# Refining a nanobody against a VapC toxin

A lone glutamate was the only acidic residue at the binding site, set in a helix among lysines, an arginine and several nonpolar side chains. The target was a VapC family toxin from a type II toxin-antitoxin system of the DPANN archaea, and the binder was a nanobody.

Target sequence: MKQKYYLDTCIWRDYYENRSDKFRPLGEWALELLNLIIKNKDEILVSELVIKELGTEYSKGRIKDLFEINGVTILFIPTLQQQRFEAIKLSQKRKVHASDALHAVLARDNKAILVSRDNHFLELLDIVDVKKPEDLI

Starting nanobody: QVQLVESGGGLVQAGGSLRLSCAASGFKSSANVIYWYRQAPGKEREWVAAIYSEIGITEYADSVKGRFTISRDNAKNTVYLQMNSLKPEDTAVYYCYVYDGSDYWGQGTQVTVSA

Predicted structure:
Amino acid sequence: MKQKYYLDTCIWRDYYENRSDKFRPLGEWALELLNLIIKNKDEILVSELVIKELGTEYSKGRIKDLFEINGVTILFIPTLQQQRFEAIKLSQKRKVHASDALHAVLARDNKAILVSRDNHFLELLDIVDVKKPEDLI
Amino acid sequence: QVQLVESGGGLVQAGGSLRLSCAASGFKSSANVIYWYRQAPGKEREWVAAIYSEIGITEYADSVKGRFTISRDNAKNTVYLQMNSLKPEDTAVYYCYVYDGSDYWGQGTQVTVSA
């Protein structure tokens, strides 16, 4: 059975720029996860929200090139009005940013593992399975 | 202020074709997704198609896949829905929709497909 992964925007940035912080090879961990997804023939989901967030830093051509990864299946998923509404309510109730709530709602509704380093998702673990790249490799 | 104006609806025989237009303006963000929804009498609005216009990606509901094509004319800020092989069950009011900080809906255009 194919596993679906929803990578939040920071994971895409770690991969693309091969980023590290002082103690952690974040880009290498993101790359290893992508290699595992390719090996297992699993799927990566991309939403409007991820595209918009990438668009604050990257040109349209770069974003398009980023999603043309050999060997990986990328599925673009719609964002429905009821999901946006739920994300707003969840954001207010859990005191998390509406964007984080929307990432979680989208990953949940598509039965995907949400891949992220953002500790704000600790408030949403009852809703969605959240993992860091290094915890999956 | 986002403005969405649909046009191109009408009466068409089953098996026929129709092209809807959505003139869209006033966006605050640069990477908008424009959606088509439809609402048949007595039913809830349902998603039909989406275009991620800045990167050229399109997606469709299963019920219209292979029959409908969404496209955009970047020069005119107009999104089209080409509807081929129309069926009576495609009869609905068709709306374009955008999320740009809030929900924005057009007023809708009626499509009627006769048997």
């Amino acid at each position: 059975m194919k596993q679906k992964y929803y990578l939040d925007t920071c994971i895409w940035r770690d991969y693309y720029e091969n980023r590290s912080d002082k103690f952690r090879p974040l880009g290498e961990w993101a790359l290893e996860l992508l290699n595992l997804i390719i090996k297992n023939k699993d799927e990566i989901l991309v939403s409007e929200l991820v595209i918009k967030e990438l668009g604050t830093e990257y040109s349209k051509g770069r974003i398009k090139d980023l999603f043309e990864i050999n060997g990986v299946t990328i599925l673009f998923i719609p964002t429905l009005q009821q999901q946006r509404f739920e994300a707003i309510k969840l954001s207010q109730k859990r005191k998390v940013h509406a964007s984080d709530a929307l990432h979680a709602v989208l990953a949940r509704d598509n039965k995907a593992i949400l891949v992220s380093r953002d500790n704000h998702f600790l408030e949403l673990l009852d809703i969605v399975d959240v993992k860091k790249p290094e915890d999956l490799i | 202020q986002v403005q969405l104006v649909e046009s191109g609806g009408g009466l068409v025989q089953a098996g026929g074709s129709l092209r809807l237009s959505c003139a869209a303006s006033g966006f605050k963000s640069s990477a908008n997704v424009i959606y088509w929804y439809r609402q048949a009498p007595g039913k809830e609005r349902e998603w039909v198609a989406a275009i991620y216009s800045e990167i050229g990606i399109t997606e469709y509901a299963d019920s219209v896949k292979g029959r409908f094509t969404i496209s955009r004319d970047n020069a005119k800020n107009t999104v089209y829905l080409q509807m081929n092989s129309l069926k009576p069950e495609d009869t609905a009011v068709y709306y374009c929709y955008v999320y740009d900080g809030s929900d924005y809906w057009g007023q809708g255009t009626q499509v009627t497909v006769s048997a």

Every structure and binding outcome here came from computation, and none was measured. Numbering runs sequentially along each chain, without an antibody numbering scheme. Each candidate was built on the incumbent, the best design up to that point, and compared with it.

## 1. Tyr99 in CDR3

According to the structural model, changing tyrosine 99 to valine greatly decreased binding. The binder's Tyr99 had rested against the target's Arg84, while its backbone formed a hydrogen bond to Lys52. With valine, the nanobody could not be placed reliably. A flat aromatic ring suits an arginine neighbour, and the short, branched replacement probably could not supply that surface.

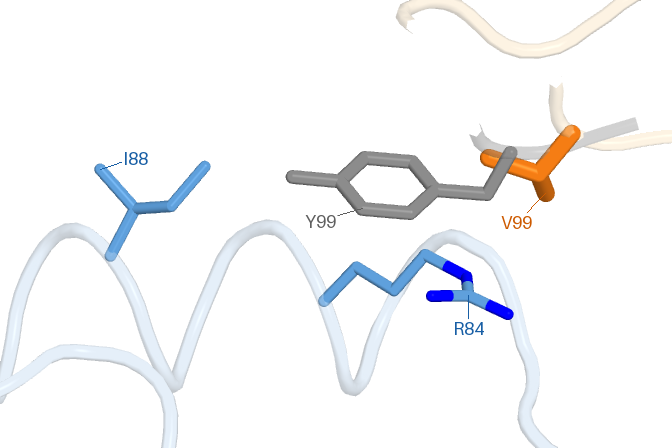
Tyrosine 99 to valine near Arg84 and Ile88, with the old side chain gray, the new one orange and target residues blue. Each close-up shows one of several predicted models, with close polar atoms joined by dashes; some don't hold up in repeat predictions, and the text doesn't count them.

## 2. Tyr35 in CDR1 and Asp103 in CDR3

With tyrosine 35 to arginine and aspartate 103 to asparagine, the binder was predicted to hold the target far less firmly. Tyr35 had lain against the target's Pro78 and made hydrogen bonds to Glu48 and the Thr79 backbone. Asp103 had touched the target's Gln81. No dependable complex emerged, and either replacement could have been responsible.

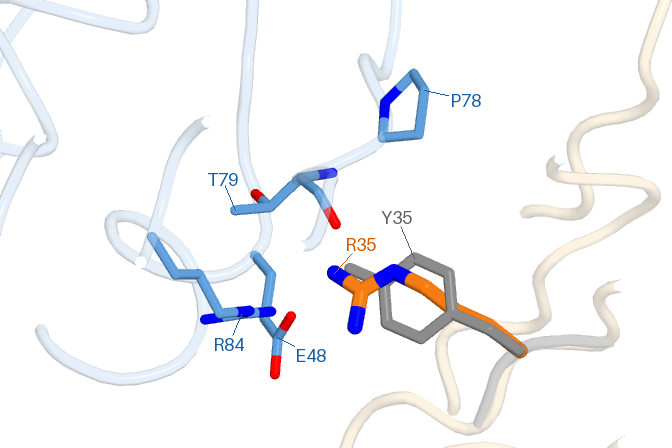
Tyrosine 35 to arginine, laid onto the incumbent's pose, with the target's Glu48, Pro78, Thr79 and Arg84.

## 3. Tyr97 and Tyr99 in CDR3

Our model estimated that tyrosine 97 to isoleucine, together with tyrosine 99 to glutamate, sharply diminished binding. Both tyrosines had met the target's Arg84, Tyr97 through a hydrogen bond and Tyr99 through close packing. Glutamate might in principle pair with arginine, but the binding arrangement became uncertain. Losing the ring at 99 was a plausible cause, though it was not isolated here.

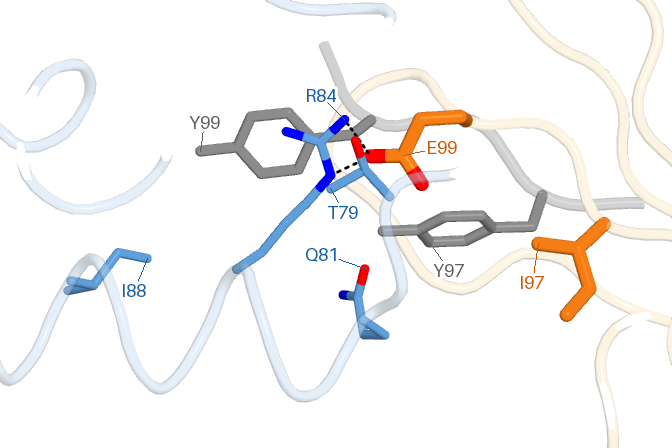
Tyrosine 97 to isoleucine and tyrosine 99 to glutamate, with the target's Thr79, Gln81, Arg84 and Ile88.

## 4. Asn32 in CDR1 and Asp103 in CDR3

According to the structural model, asparagine 32 to serine with aspartate 103 to histidine decreased binding severely. Asn32 had only grazed the target's Lys52, and Asp103 had leaned on Gln81. The candidate had no trustworthy placement, a larger effect than those modest contacts could explain.

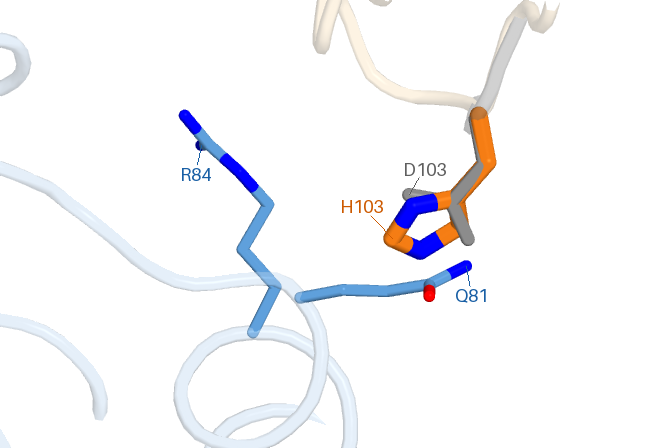
Aspartate 103 to histidine, laid onto the incumbent's pose, with the target's Gln81 and Arg84.

## 5. Tyr35 in CDR1 and Asp103 in CDR3

With tyrosine 35 to leucine and aspartate 103 to valine, the modelled binder held the target much less firmly. Leucine could not reproduce the tyrosine's hydrogen bonds to the target's Glu48 and Thr79, and valine removed a charge beside its Gln81. The model found no convincing fit, and the two effects could not be separated.

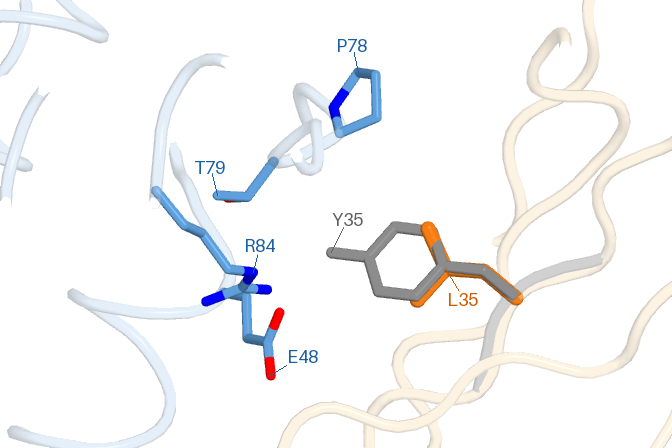
Tyrosine 35 to leucine, laid onto the incumbent's pose, with the target's Glu48, Pro78, Thr79 and Arg84.

## 6. Tyr52 in CDR2

Our model estimated that tyrosine 52 to serine drastically diminished binding. The binder's Tyr52 had covered the target's Glu48 and Ile51 and formed a hydrogen bond to the Ile77 backbone. Serine kept a hydroxyl but lost the ring's bulk and reach, which probably explained why the complex no longer settled into a clear arrangement.

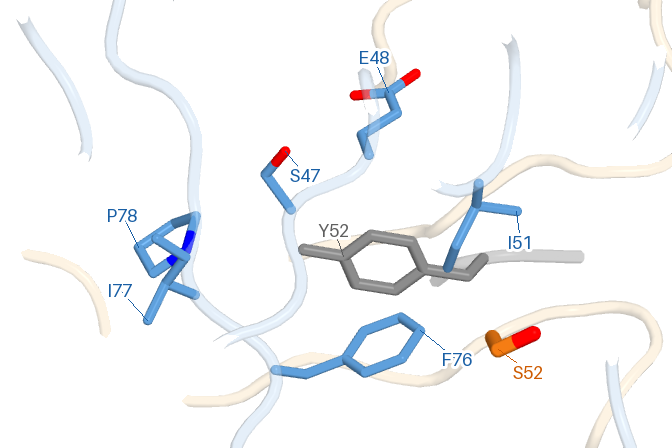
Tyrosine 52 to serine, with target residues including Glu48, Ile51, Phe76 and Ile77.

## 7. Tyr35 in CDR1 and Tyr97 in CDR3

According to the structural model, tyrosine 35 to arginine with tyrosine 97 to isoleucine greatly decreased binding. The pair removed the hydroxyls that had reached the target's Glu48, Thr79 and Arg84, and the nanobody's position became unreliable. Each replacement had appeared in an earlier weak candidate, but neither had been tested alone.

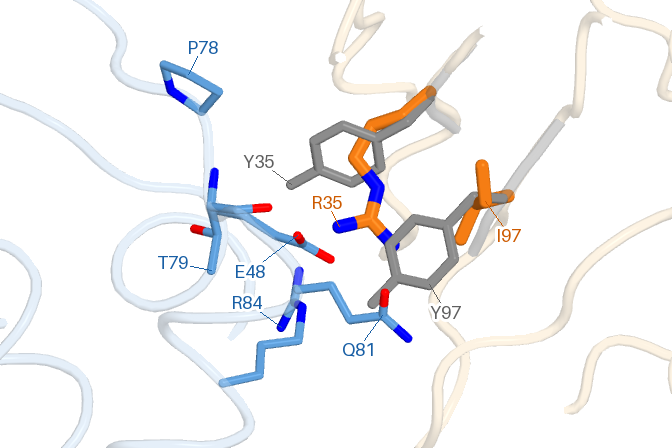
Tyrosine 35 to arginine and tyrosine 97 to isoleucine, laid onto the incumbent's pose, with target residues including Glu48, Thr79 and Arg84.

## 8. Tyr35 in CDR1

With tyrosine 35 to phenylalanine, the binder was predicted to hold the target far less firmly. Phenylalanine kept the ring that had met the target's Pro78 and lacked only the hydroxyl, yet no credible complex remained. This pointed to the hydrogen bonds with Glu48 and the Thr79 backbone as essential. The arginine and leucine results were consistent with a need for both ring and hydroxyl.

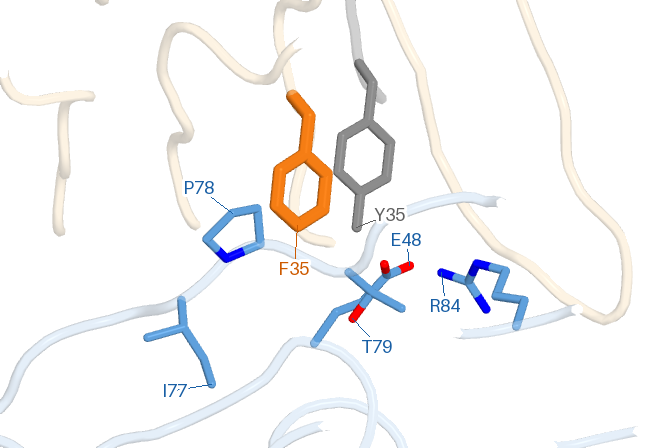
Tyrosine 35 to phenylalanine, with target residues including Glu48, Pro78 and Thr79.

## 9. Glu54 in CDR2 and Tyr97 in CDR3

Our model estimated that glutamate 54 to leucine with tyrosine 97 to leucine did not appreciably change binding. Leu54 kept the contact with the target's Lys60 and added Ile51, while Leu97 gave up the hydrogen bond to Arg84 and made no lasting contact.

Elsewhere, the binder's Asp103 formed a salt bridge with Arg84 and its Ile55 reached Phe76, but Tyr99 lost its backbone bond to Lys52. Gains and losses may have cancelled, and Tyr97 appeared replaceable in this setting. The starting design remained the incumbent.

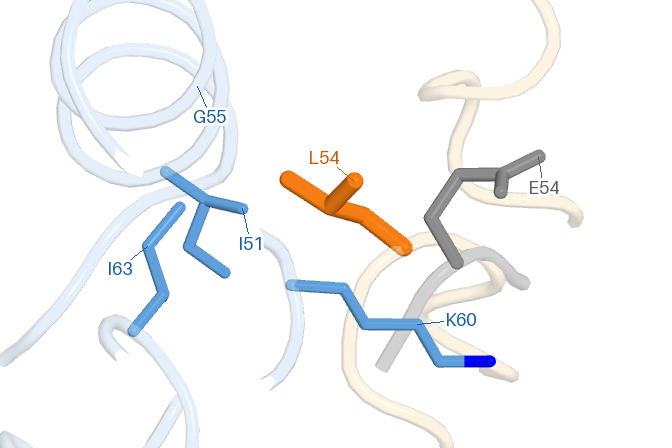
Glutamate 54 to leucine, with the target's Ile51, Gly55, Lys60 and Ile63.

## 10. Ala31 in CDR1

According to the structural model, alanine 31 to leucine increased binding. Alanine had touched the target's Lys52, whereas leucine extended to Ile51 and Lys60. Lysine has a long hydrocarbon stem beneath its charge, so the larger side chain probably buried more nonpolar surface against both residues. This candidate became the incumbent.

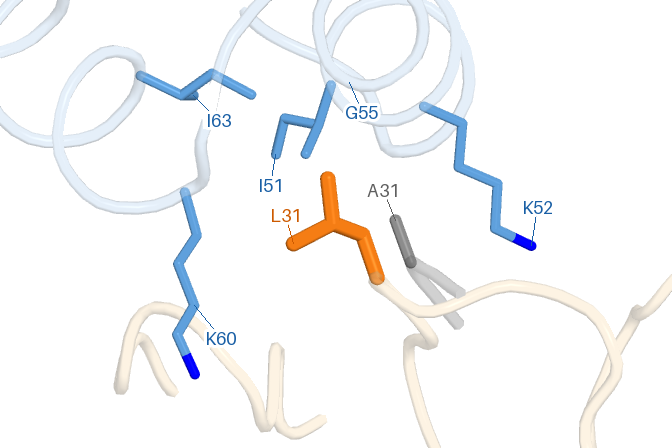
Alanine 31 to leucine, with target residues including Ile51, Lys52 and Lys60.

## 11. Ile55 in CDR2 and Tyr99 in CDR3

With isoleucine 55 to aspartate and tyrosine 99 to glutamine, the modelled binder held the target much less firmly. In the incumbent, Ile55 had lain against the target's Lys64, and Tyr99 had engaged Arg84 and Lys52. The candidate could not be positioned with confidence. Every replacement of Tyr99 had now accompanied a large predicted loss, although Asp55 may also have contributed.

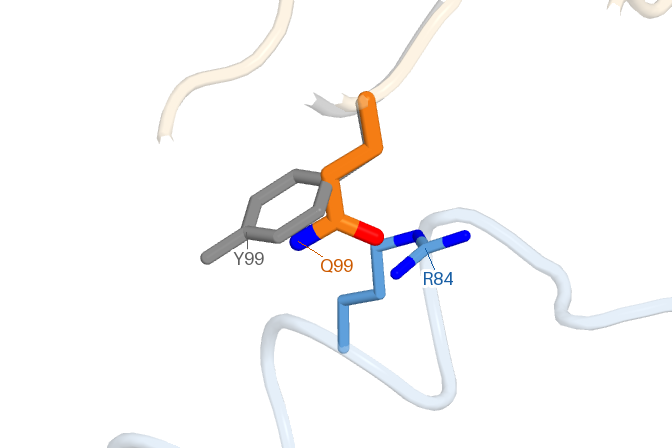
Tyrosine 99 to glutamine, laid onto the incumbent's pose, with the target's Arg84.

## 12. Glu54 in CDR2

Our model estimated that glutamate 54 to leucine, on its own, left binding about the same. In this incumbent, Glu54 had formed a salt bridge with the target's Lys60. Leucine traded that for nonpolar contact with Lys60 and Ile63. The binder's Ser30 also gained a hydrogen bond to Lys60, while its Leu31 and Asn32 engaged Lys52. The exchange seemed roughly even, and the replacement was not kept.

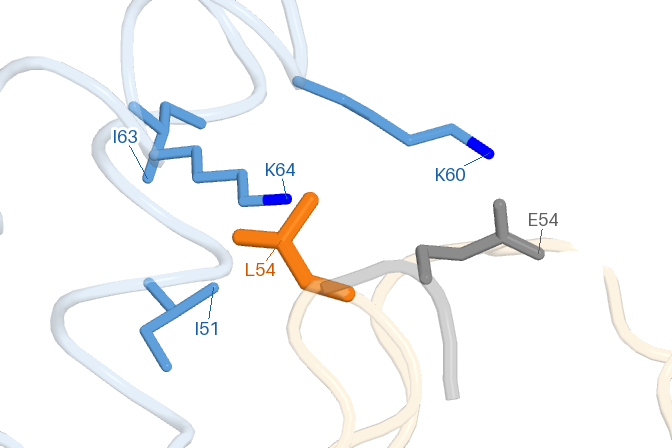
Glutamate 54 to leucine, with the target's Ile51, Lys60, Ile63 and Lys64.

## 13. Ser30 in CDR1 and Glu54 in CDR2

According to the structural model, serine 30 to glutamate with glutamate 54 to leucine increased binding. Ser30 had made no steady contact, but Glu30 took over the salt bridge to the target's Lys60, while Leu54 nestled against Lys60 and Ile63. The binder's Leu31 and Asn32 again engaged Lys52, and its Val33 gained a backbone hydrogen bond to Glu48.

Since Leu54 alone had been neutral, Glu30 appeared to make the difference, probably by restoring the charge pair while leucine supplied the packing. Both replacements entered the incumbent.

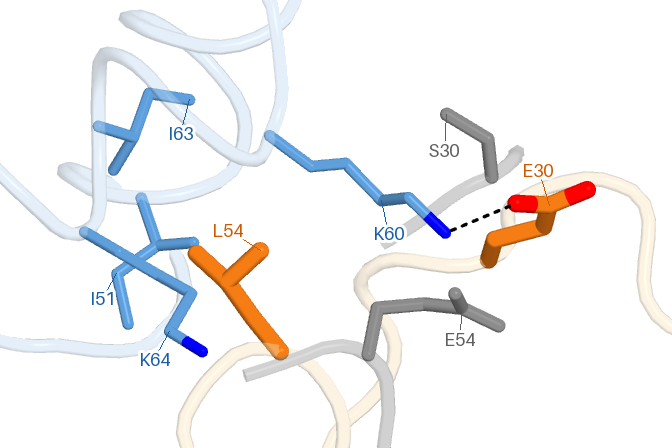
Serine 30 to glutamate and glutamate 54 to leucine, with the target's Ile51, Lys60, Ile63 and Lys64.

## 14. Val33 in CDR1 and Ile57 in CDR2

With valine 33 to alanine and isoleucine 57 to arginine, the binder was predicted to hold the target less firmly. Ala33 still touched the target's Glu48 but lost the backbone hydrogen bond, and Arg57 met Phe76 as isoleucine had. The binder's Asn32 and Tyr52 gained contact with Glu48, while Leu31, Asn32 and Tyr99 all let go of Lys52. That loss may have explained the decline, but it could not be assigned to either replacement. Neither was kept.

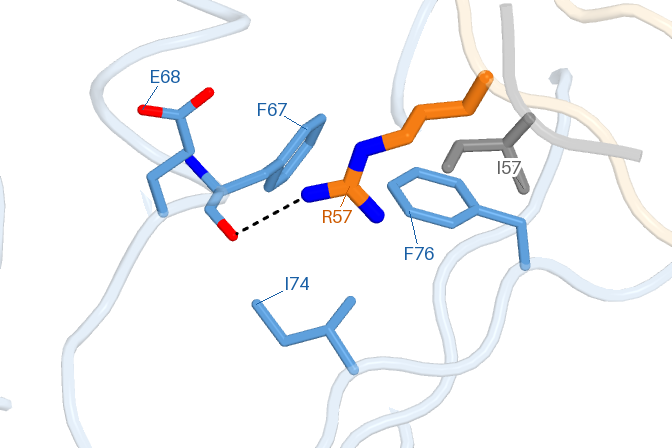
Isoleucine 57 to arginine, with the target's Phe67, Glu68, Ile74 and Phe76.

## 15. Lys28 in CDR1 and Tyr52 in CDR2

Our model estimated that lysine 28 to aspartate with tyrosine 52 to phenylalanine boosted binding. Lys28 had lacked a stable partner, whereas Asp28 formed a salt bridge with the target's Lys60. Phe52 stayed against the target's Ile51 and Phe76, exchanging the hydrogen bond to the Ile77 backbone for nonpolar contact with that residue. Set beside the serine result, this suggested that the ring mattered more than the hydroxyl here.

The binder's Asp100 also paired with the target's Lys52 and its Tyr37 reached Gln81, while Leu31 left Lys52 and Asp103 left Gln81. Neither replacement could be credited alone, and both were carried forward.

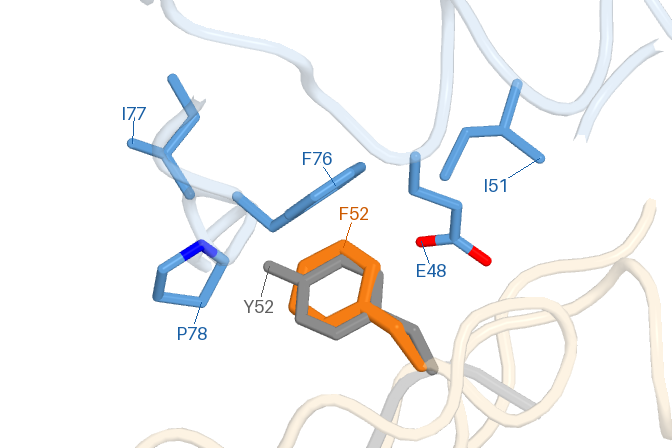
Tyrosine 52 to phenylalanine, with target residues including Ile51, Phe76 and Ile77.

## 16. Ser102 in CDR3

According to the structural model, serine 102 to glycine left binding essentially unaffected. Neither residue made a persistent contact with the target, so removing the side chain probably had little to disturb. The incumbent stood.

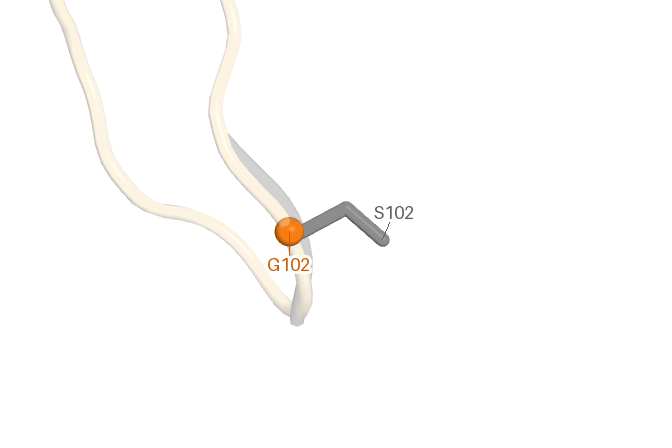
Serine 102 to glycine, with no target residue close enough to be drawn.

## What the target wanted from a binder

Candidate 15 was the best design overall, carrying Asp28, Glu30, Leu31, Phe52 and Leu54. Its interface was modelled with confidence, and its predicted binding was far better than that of the starting nanobody.

Final nanobody: QVQLVESGGGLVQAGGSLRLSCAASGFDSELNVIYWYRQAPGKEREWVAAIFSLIGITEYADSVKGRFTISRDNAKNTVYLQMNSLKPEDTAVYYCYVYDGSDYWGQGTQVTVSA

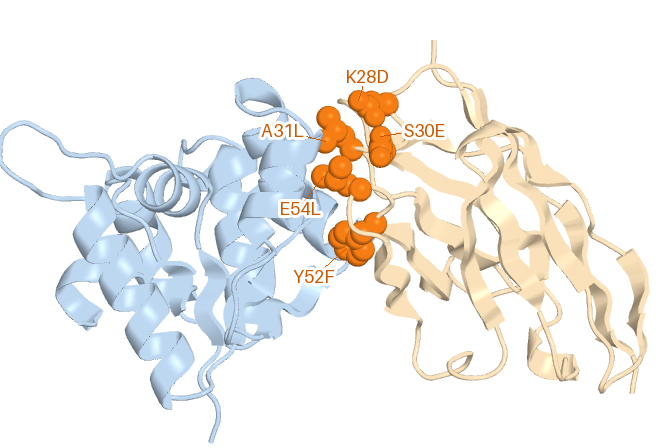
The final complex, with the target pale blue, the binder pale orange and side chains that differ from the start shown as orange spheres.

The predictions favored keeping the binder's Tyr35, whose hydroxyl linked the target's Glu48 and Thr79 backbone, and Tyr99, whose ring lay against Arg84. They also favored an aromatic ring at binder position 52, facing the target's Ile51, Phe76 and Ile77, where phenylalanine sufficed. Nonpolar Ile55 and Ile57 joined it around Phe76, while the framework's Trp47 met the target's Pro78 and Leu80, and Tyr37 and Trp105 met Gln81.

Around the target's Lys60, the predictions favored acidic side chains at binder positions 28 and 30 for its charge, with leucines at 31 and 54 along its stem. The target's Lys52 was held by the binder's Asn32, Asp100 and Tyr99 backbone.

The predictions argued most clearly against removing the hydroxyl at binder position 35 or the rings at 52 and 99. Replacing Asp103, or combining Ala33 with Arg57, also looked risky, though those changes were never tested singly.